# Binding a helix-and-loop surface on a sensor histidine kinase

A surface that mixes exposed hydrophobic groups with charged ones poses two chemical problems: a binder must cover the former closely while leaving the latter paired or solvated. Here that surface spans helices and loops of a sensor histidine kinase from an uncultured Clostridium species, and the binder is a 71-residue miniprotein. All structures are models, so every effect on binding is a prediction rather than a measurement.

Target: ERVNLKLTEDIERERNIEKERREFIELLQLTEKENSMVKCKKEYVNLTNLINEIAYELKYFIEEKSINIQIDLEKDIIVEGDSNLIKKAFTNIIKNAITHTPRGEHIIIKGELHKITVENTGVIIEKNQLAKVFDAFYRVDKSRNRKTGGTGLGLYIVKTIFDKHGNIKYKMNSKENSVEFVVEF

Starting binder: NEEEEYKKYLKENVELFKAAARYFKKKGKHRAYKRAKRLVKWAEDSLKSGEDPEEVLERFIAGAQELIRSL

A model of the two together, with the target as the first chain:
């Protein structure tokens, strides 16, 4: 019985490790200079529809943590970018918010014109840590929260995608009792 | 215990960089391949010699970041 529980946990851990391995290799492919000649396939992307789609796909995880999500987006926010890469970036942004938002707290997504903000409450990031959140393998809580914090690649993936587009500005701000991810197209 | 958690996390990251080394070798990125292999070997040797897993992890991550920035 305890052997079966341990085996199940080992299988789940191995699946997560393999997923993280594949994501890391994909990130290396995006980062390499030789792949810089493979440009983003830029097209018009409806961010409003895309973000609502992502939130729907992640609904189980949001509900499991009893997170209160508020989505306040203008109708048809249209930007230029690679649809698949933009979806991957916002999926990582929202997953990061879900991971770090305490049970019962809030995720607030606002969008107008070409600016999107994703705010999650109940989290404080020190000013000196804000400079590092986009570094590969960076974690605010050094290694002590490994099961919930992952490998520290999620925001680095976002950085790589947005930098590859060239004209997307992004930053993370710390407020009194929340953190806010800002994206400007 | 905390020490064992650092060792597990370090070993998971070492496995990521073993995969990175295979990727670099396949792509002919010989300099990145050798840097990834040296980082992996250094980390494994450090664990065998009984060095503090938290210190080894911090230095591993710094080396990993520098390798990635050089790509």
């Amino acid at each position: 019985e305890r052997v079966n529980l341990k085996l199940t946990e080992d299988i789940e851990r191995e699946r997560n490790i393999e997923k993280e391995r594949r994501e890391f290799i994909e990130l290396l492919q995006l980062t390499e200079k030789e792949n810089s000649m493979v440009k983003c396939k830029k097209e018009y992307v409806n961010l409003t529809n895309l973000i609502n789609e992502i939130a729907y796909e992640l609904k189980y995880f949001i509900e499991e943590k009893s997170i209160n999500i508020q989505i306040d987006l203008e109708k048809d926010i249209i930007v230029e970018g690679d649809s698949n890469l933009i979806k991957k970036a916002f999926t990582n942004i929202i997953k990061n918010a879900i991971t770090h938002t305490p049970r019962g707290e809030h995720i607030i997504i606002k969008g107008e014109l070409h600016k999107i903000t994703v705010e999650n409450t109940g989290v404080i990031i020190e000013k000196n840590q804000l400079a590092k959140v986009f570094d590969a393998f960076y974690r605010v809580d050094k290694s002590r929260n490994r099961k919930t914090g992952g490998t520290g690649l999620g925001l680095y993936i976002v950085k790589t995608i947005f930098d590859k587009h060239g004209n997307i500005k992004y930053k993370m701000n710390s407020k009194e009792n929340s953190v806010e991810f800002v994206v400007e197209f | 215990n905390e020490e064992e958690e650092y060792k597990k996390y370090l070993k998971e990251n070492v496995e990521l960089f073993k995969a990175a080394a295979r990727y670099f070798k396949k792509k002919g990125k010989h300099r990145a391949y050798k840097r990834a292999k040296r980082l992996v070997k250094w980390a494994e040797d450090s664990l065998k010699s009984g060095e503090d897993p938290e210190e080894v992890l911090e230095r591993f991550i710094a080396g990993a970041q520098e390798l990635i920035r050089s790509l």

The binder's helix 1 lies across target F24, I25 and L28 and reaches the loop residues R139 and T151. Helix 3 helps it enclose target F137. Each round makes substitutions in the binder and is compared with the running best, initially the starting design.

## Helix 1 and its flanking contacts

Round 1 introduces A20->W, and the predicted effect is strongly negative. The alanine only grazes target F24, I25 and L28, while the tryptophan variant has no reliable pose. An indole is probably too large for this space.

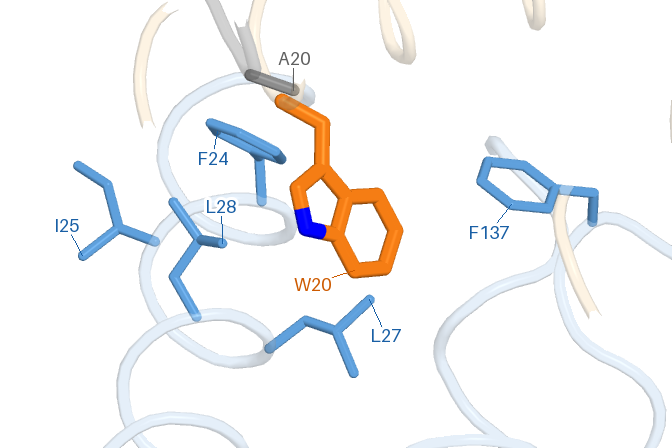
A20->W near target F24, I25 and L28, with the old side chain gray, the new one orange and target residues blue. Dashes in these pictures mark polar contacts in a single prediction; the description keeps to bonds found in a majority of the models.

Round 2 combines E5->Y and L71->D, also with a large negative predicted effect. Binder E5 forms a salt bridge with target R146, and L71 rests against target T31. The variant cannot be placed with confidence; removing the first charge or adding the second could be responsible.

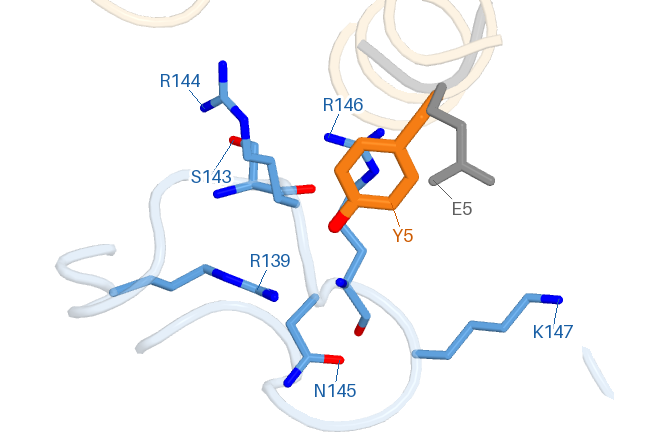
E5->Y near target R146, with the variant superimposed on the earlier design's pose.

For Y6->F with K29->N, in round 3, the predicted effect is positive. Both original residues barely reach the target. Without the hydroxyl, the ring at position 6 packs against target K142 and S143, while N29 hydrogen-bonds to target E32. Either gain may outweigh the contact lost between binder I68 and target F24. Both substitutions enter the running best.

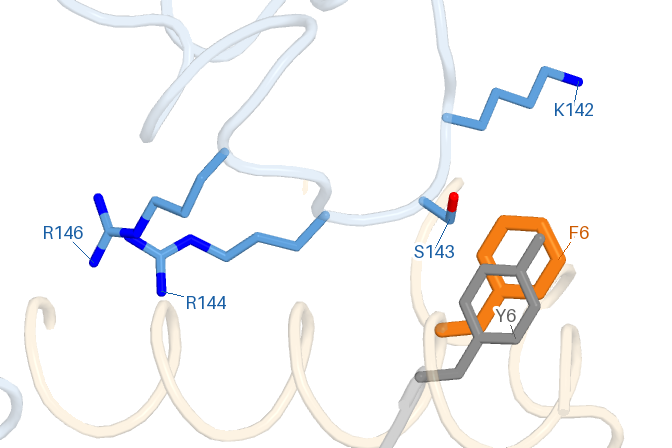
Y6->F beside target K142, S143, R144 and R146.

## Around target F137 and the neighboring loop

Round 4 pairs F17->M with A19->F and has a negative predicted effect. Binder F17 packs against target F24 and F137, whereas methionine only brushes F24. The new F19 gains packing on target I25, but binder F6, Y9 and N13 each lose a contact. A flexible chain may be a poor replacement for a ring between two aromatics, although the pair does not isolate this.

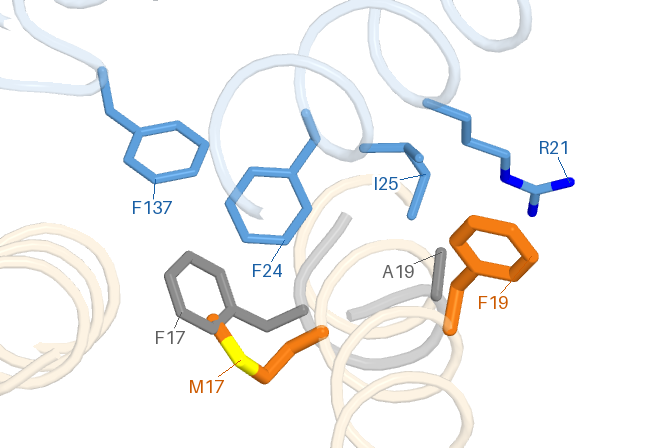
F17->M and A19->F among target R21, F24, I25 and F137.

Y9->W and E58->Y follow in round 5, where the predicted effect is sharply negative. Binder Y9 packs on target R139, R144 and T151 and hydrogen-bonds to the T151 backbone; E58 pairs with target K142. No dependable pose emerges, perhaps because both the hydroxyl and the carboxylate are gone from these positions.

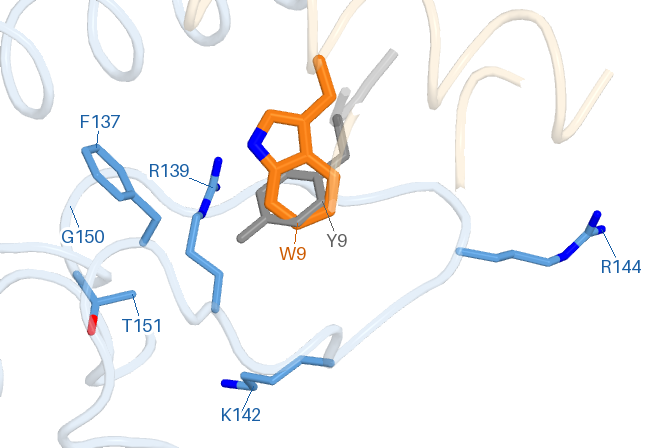
Y9->W near target F137, R139 and T151.

Round 6 tests N13->L alone, with a positive predicted effect. Both side chains pack on target F137, but leucine presumably suits the ring better because it buries no polar amide. Binder L16 also gains contact with target E20. L13 is carried forward.

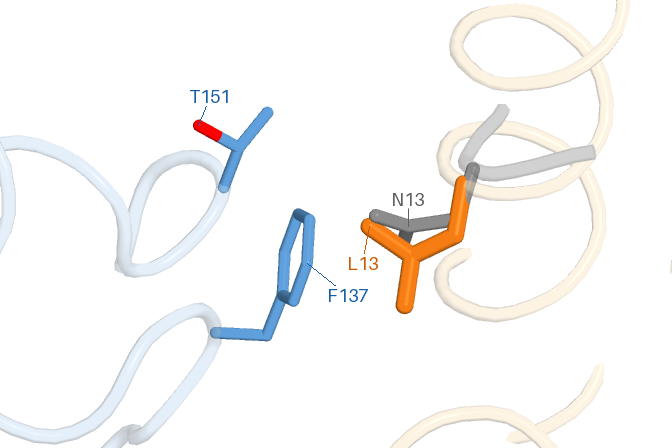
N13->L beside target F137 and T151.

The substitution in round 7 is Y9->E, and its predicted effect is negative. In the running best, the tyrosine hydrogen-bonds to the backbone of target F137 and T151 and packs on R139 and T151. Glutamate trades all this for a salt bridge with R139, apparently insufficient compensation.

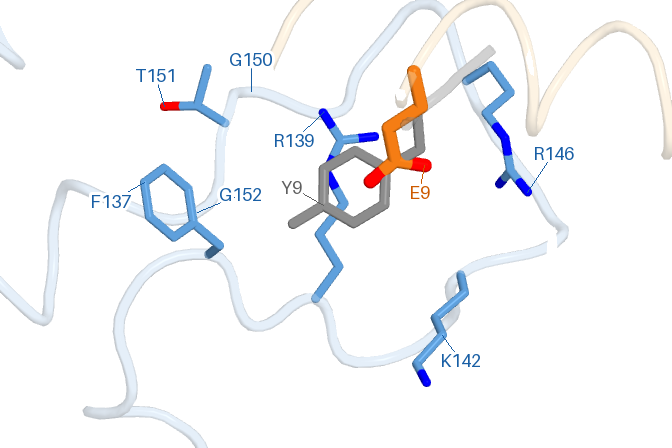
Y9->E among target F137, R139 and T151.

Together, L13->D and K27->R give a negative predicted effect in round 8. Aspartate gives up packing on target F137 and pairs with R146. Binder Y9 also contacts R146 but loses both backbone hydrogen bonds and its packing on R139. Arginine preserves the lysine's salt bridge to target E32 and adds contact with N35, so position 13 is the likelier cause.

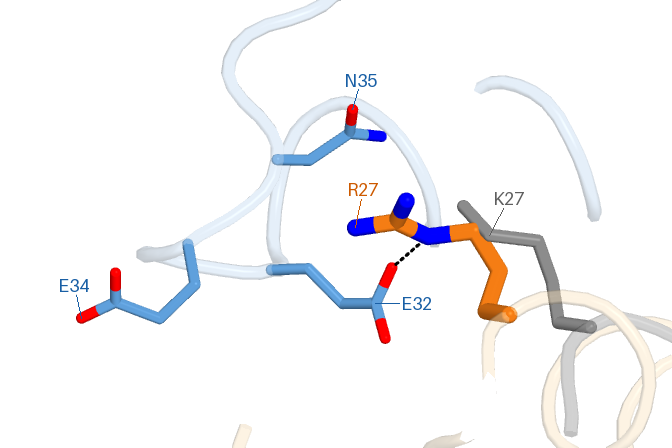
K27->R beside target E32, E34 and N35.

## Charged and polar contacts

Round 9 makes E12->R and Q65->R, and the predicted effect is strongly negative. Originally, binder E12 hardly touches target R146 and Q65 hydrogen-bonds to the backbone of target A136. The variant binds in a different modeled pose, with R12 meeting target E34 and T160, and R65 pairing with target E32. These new salt bridges therefore replace the earlier arrangement instead of reinforcing it.

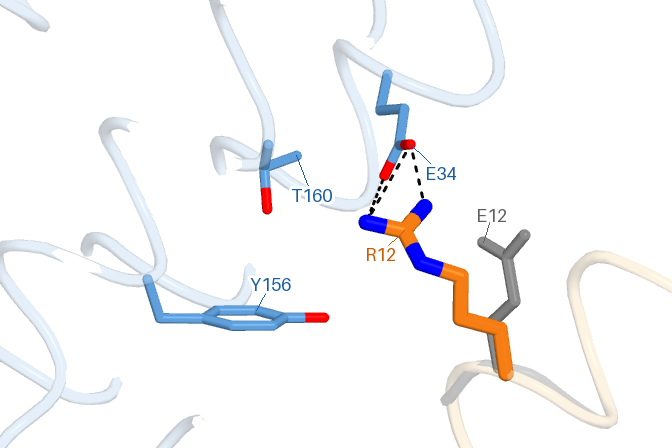
E12->R near target E34, Y156 and T160, with the old binder superimposed on the new pose.

With E12->K and E58->D in round 10, the predicted effect is positive. Lysine turns a marginal contact into packing and a salt bridge with target E20. E58 has no steady partner in the running best, whereas the shorter aspartate pairs with target K142. Binder A20 also settles against target F24. Charge complementarity is a plausible explanation, though neither substitution can be credited alone, and both join the running best.

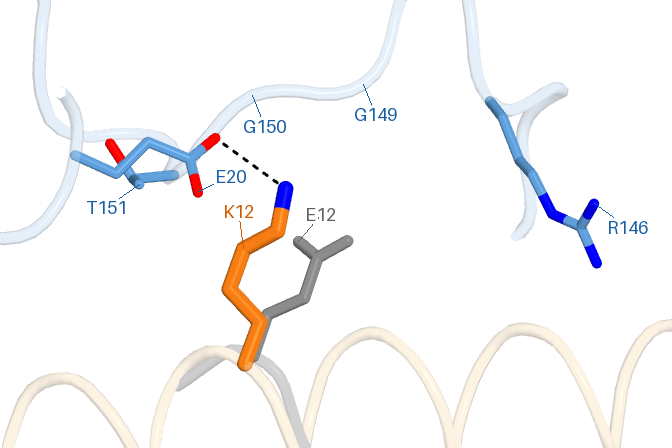
E12->K near target E20, R146 and T151.

Round 11 joins K8->E to Y9->Q, for a negative predicted effect. Neither residue at position 8 contacts the target consistently. Glutamine retains packing on target R139 but loses the T151 packing and both backbone hydrogen bonds. Like glutamate, it seems to lack the tyrosine's reach and flat surface.

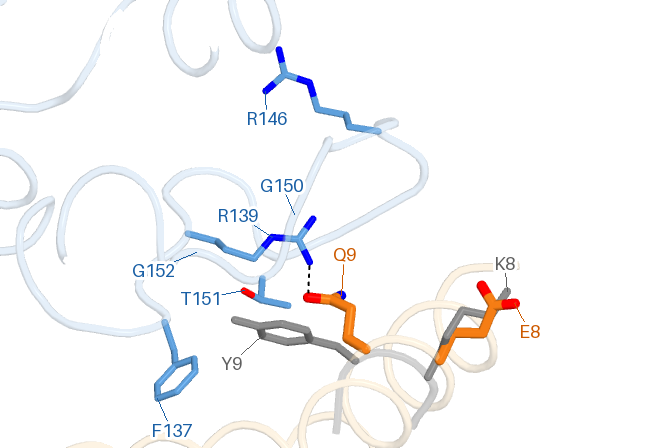
Y9->Q and K8->E, with target F137, R139 and T151.

## The helical face and adjoining aromatic contacts

In round 12, Y23->P has a large negative predicted effect. The tyrosine covers target I25, L28, Q29 and E32 and hydrogen-bonds to E32. Proline removes that broad surface and a backbone hydrogen-bond donor within helix 1, which may explain why no credible pose is found.

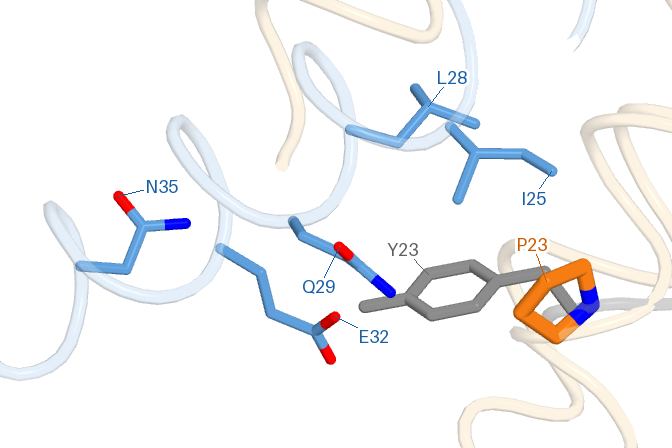
Y23->P opposite target I25, L28, Q29 and E32.

Round 13 couples L16->A with F17->Y; the predicted effect is heavily negative. Binder L16 touches target E20, R21, F24 and T151, while F17 spans target F24 and F137. The variant's placement is uncertain. Alanine could leave a cavity, and the added hydroxyl could be buried without a partner.

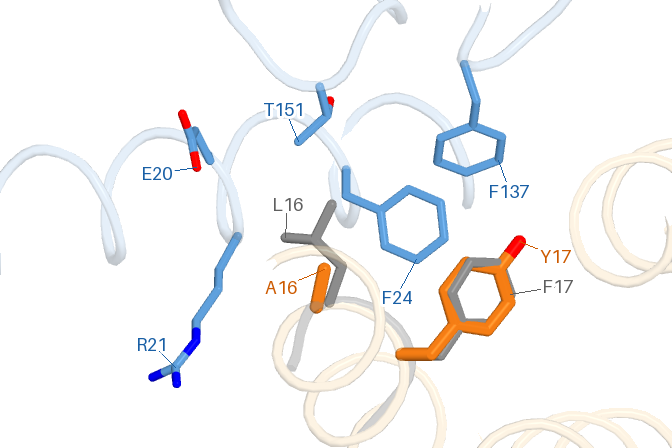
L16->A and F17->Y among target E20, R21, F24, F137 and T151.

For L16->Y with A20->F, in round 14, the predicted effect is again strongly negative. Y16 keeps the leucine's partners, adds target L153 and hydrogen-bonds to target E20. However, position 20 switches from target F24 to L28, and binder F24 loses its own contact with L28. Binder K12 shifts its packing from target E20 to T151, and K27 stops packing on target E32. The added bulk appears to displace neighboring contacts, consistent with the tryptophan result at position 20.

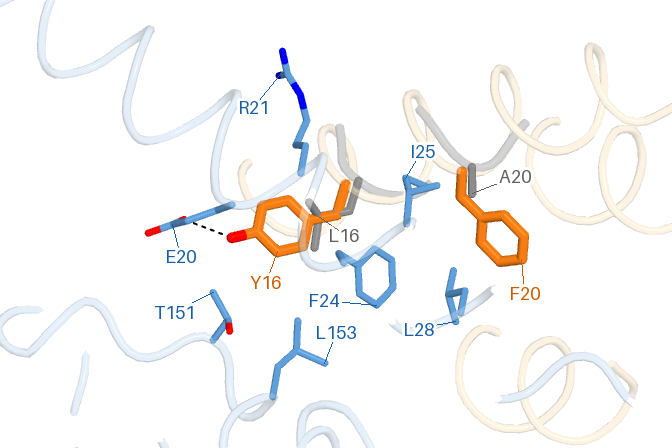
L16->Y and A20->F facing target E20, F24, L28 and L153.

Round 15 applies F6->Y and I61->Y, with a large negative predicted effect. Restoring the hydroxyl at position 6 leaves only glancing contacts with target K142 and R146 in place of packing on K142 and S143. Y61, like isoleucine, packs on target F137. Elsewhere, binder Y9 loses its hydrogen bond to F137, and E2 and K27 lose packing. Crowding around F137 is possible, but the contacts do not fully explain the size of the decline.

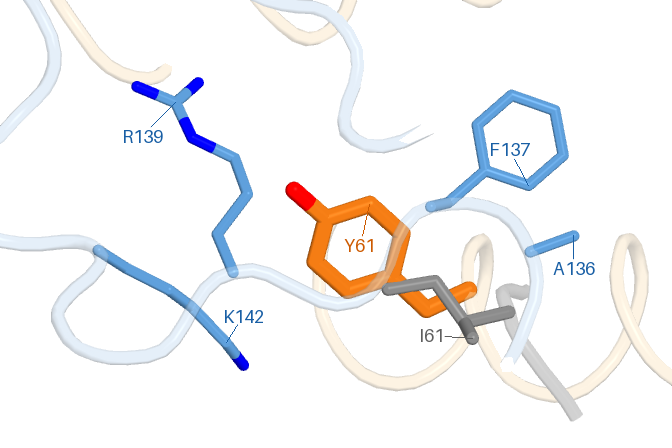
I61->Y beside target A136, F137, R139 and K142.

## What the target asks of a binder

The overall best is the round 10 design, carrying Y6->F, K12 from E12->K, N13->L, K29->N and E58->D. Its interface is confidently modeled, and its predicted binding is far better than that of the start.

Final binder: NEEEEFKKYLKKLVELFKAAARYFKKKGNHRAYKRAKRLVKWAEDSLKSGEDPEEVLDRFIAGAQELIRSL

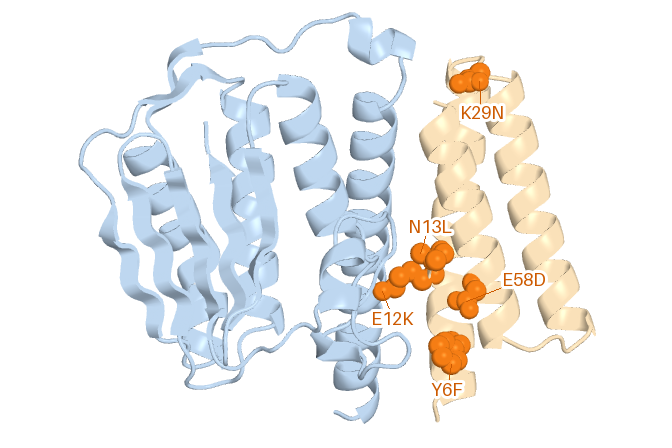
The final complex, with the target pale blue, the binder pale orange and side chains that differ from the start as orange spheres.

The predictions favor a close-fitting nonpolar center. Binder L13, F17, I61, A64 and I68 surround target F137, while L16, F17 and a small A20 cover target F24. Two binder tyrosines combine packing with hydrogen bonding: Y9 at the loop backbone of target F137 and T151, and Y23 along the target helix toward E32.

Around this center, the favored design matches local charge. It offers lysines at positions 12 and 27 to target E20 and E32, and carboxylates at positions 5, 54 and 58 to target R146 and K142. Phenylalanine at 6 and hydrogen-bonding amides at 29 and 65 complete the rim.

The predictions argue against large rings at position 20, proline at 23 and replacing Y9. With less certainty, because the substitutions came in pairs, they also discourage charge at 13 and changes of size or polarity at 16, 17 and 61. A new salt bridge is not favored when it costs established packing and backbone hydrogen bonds.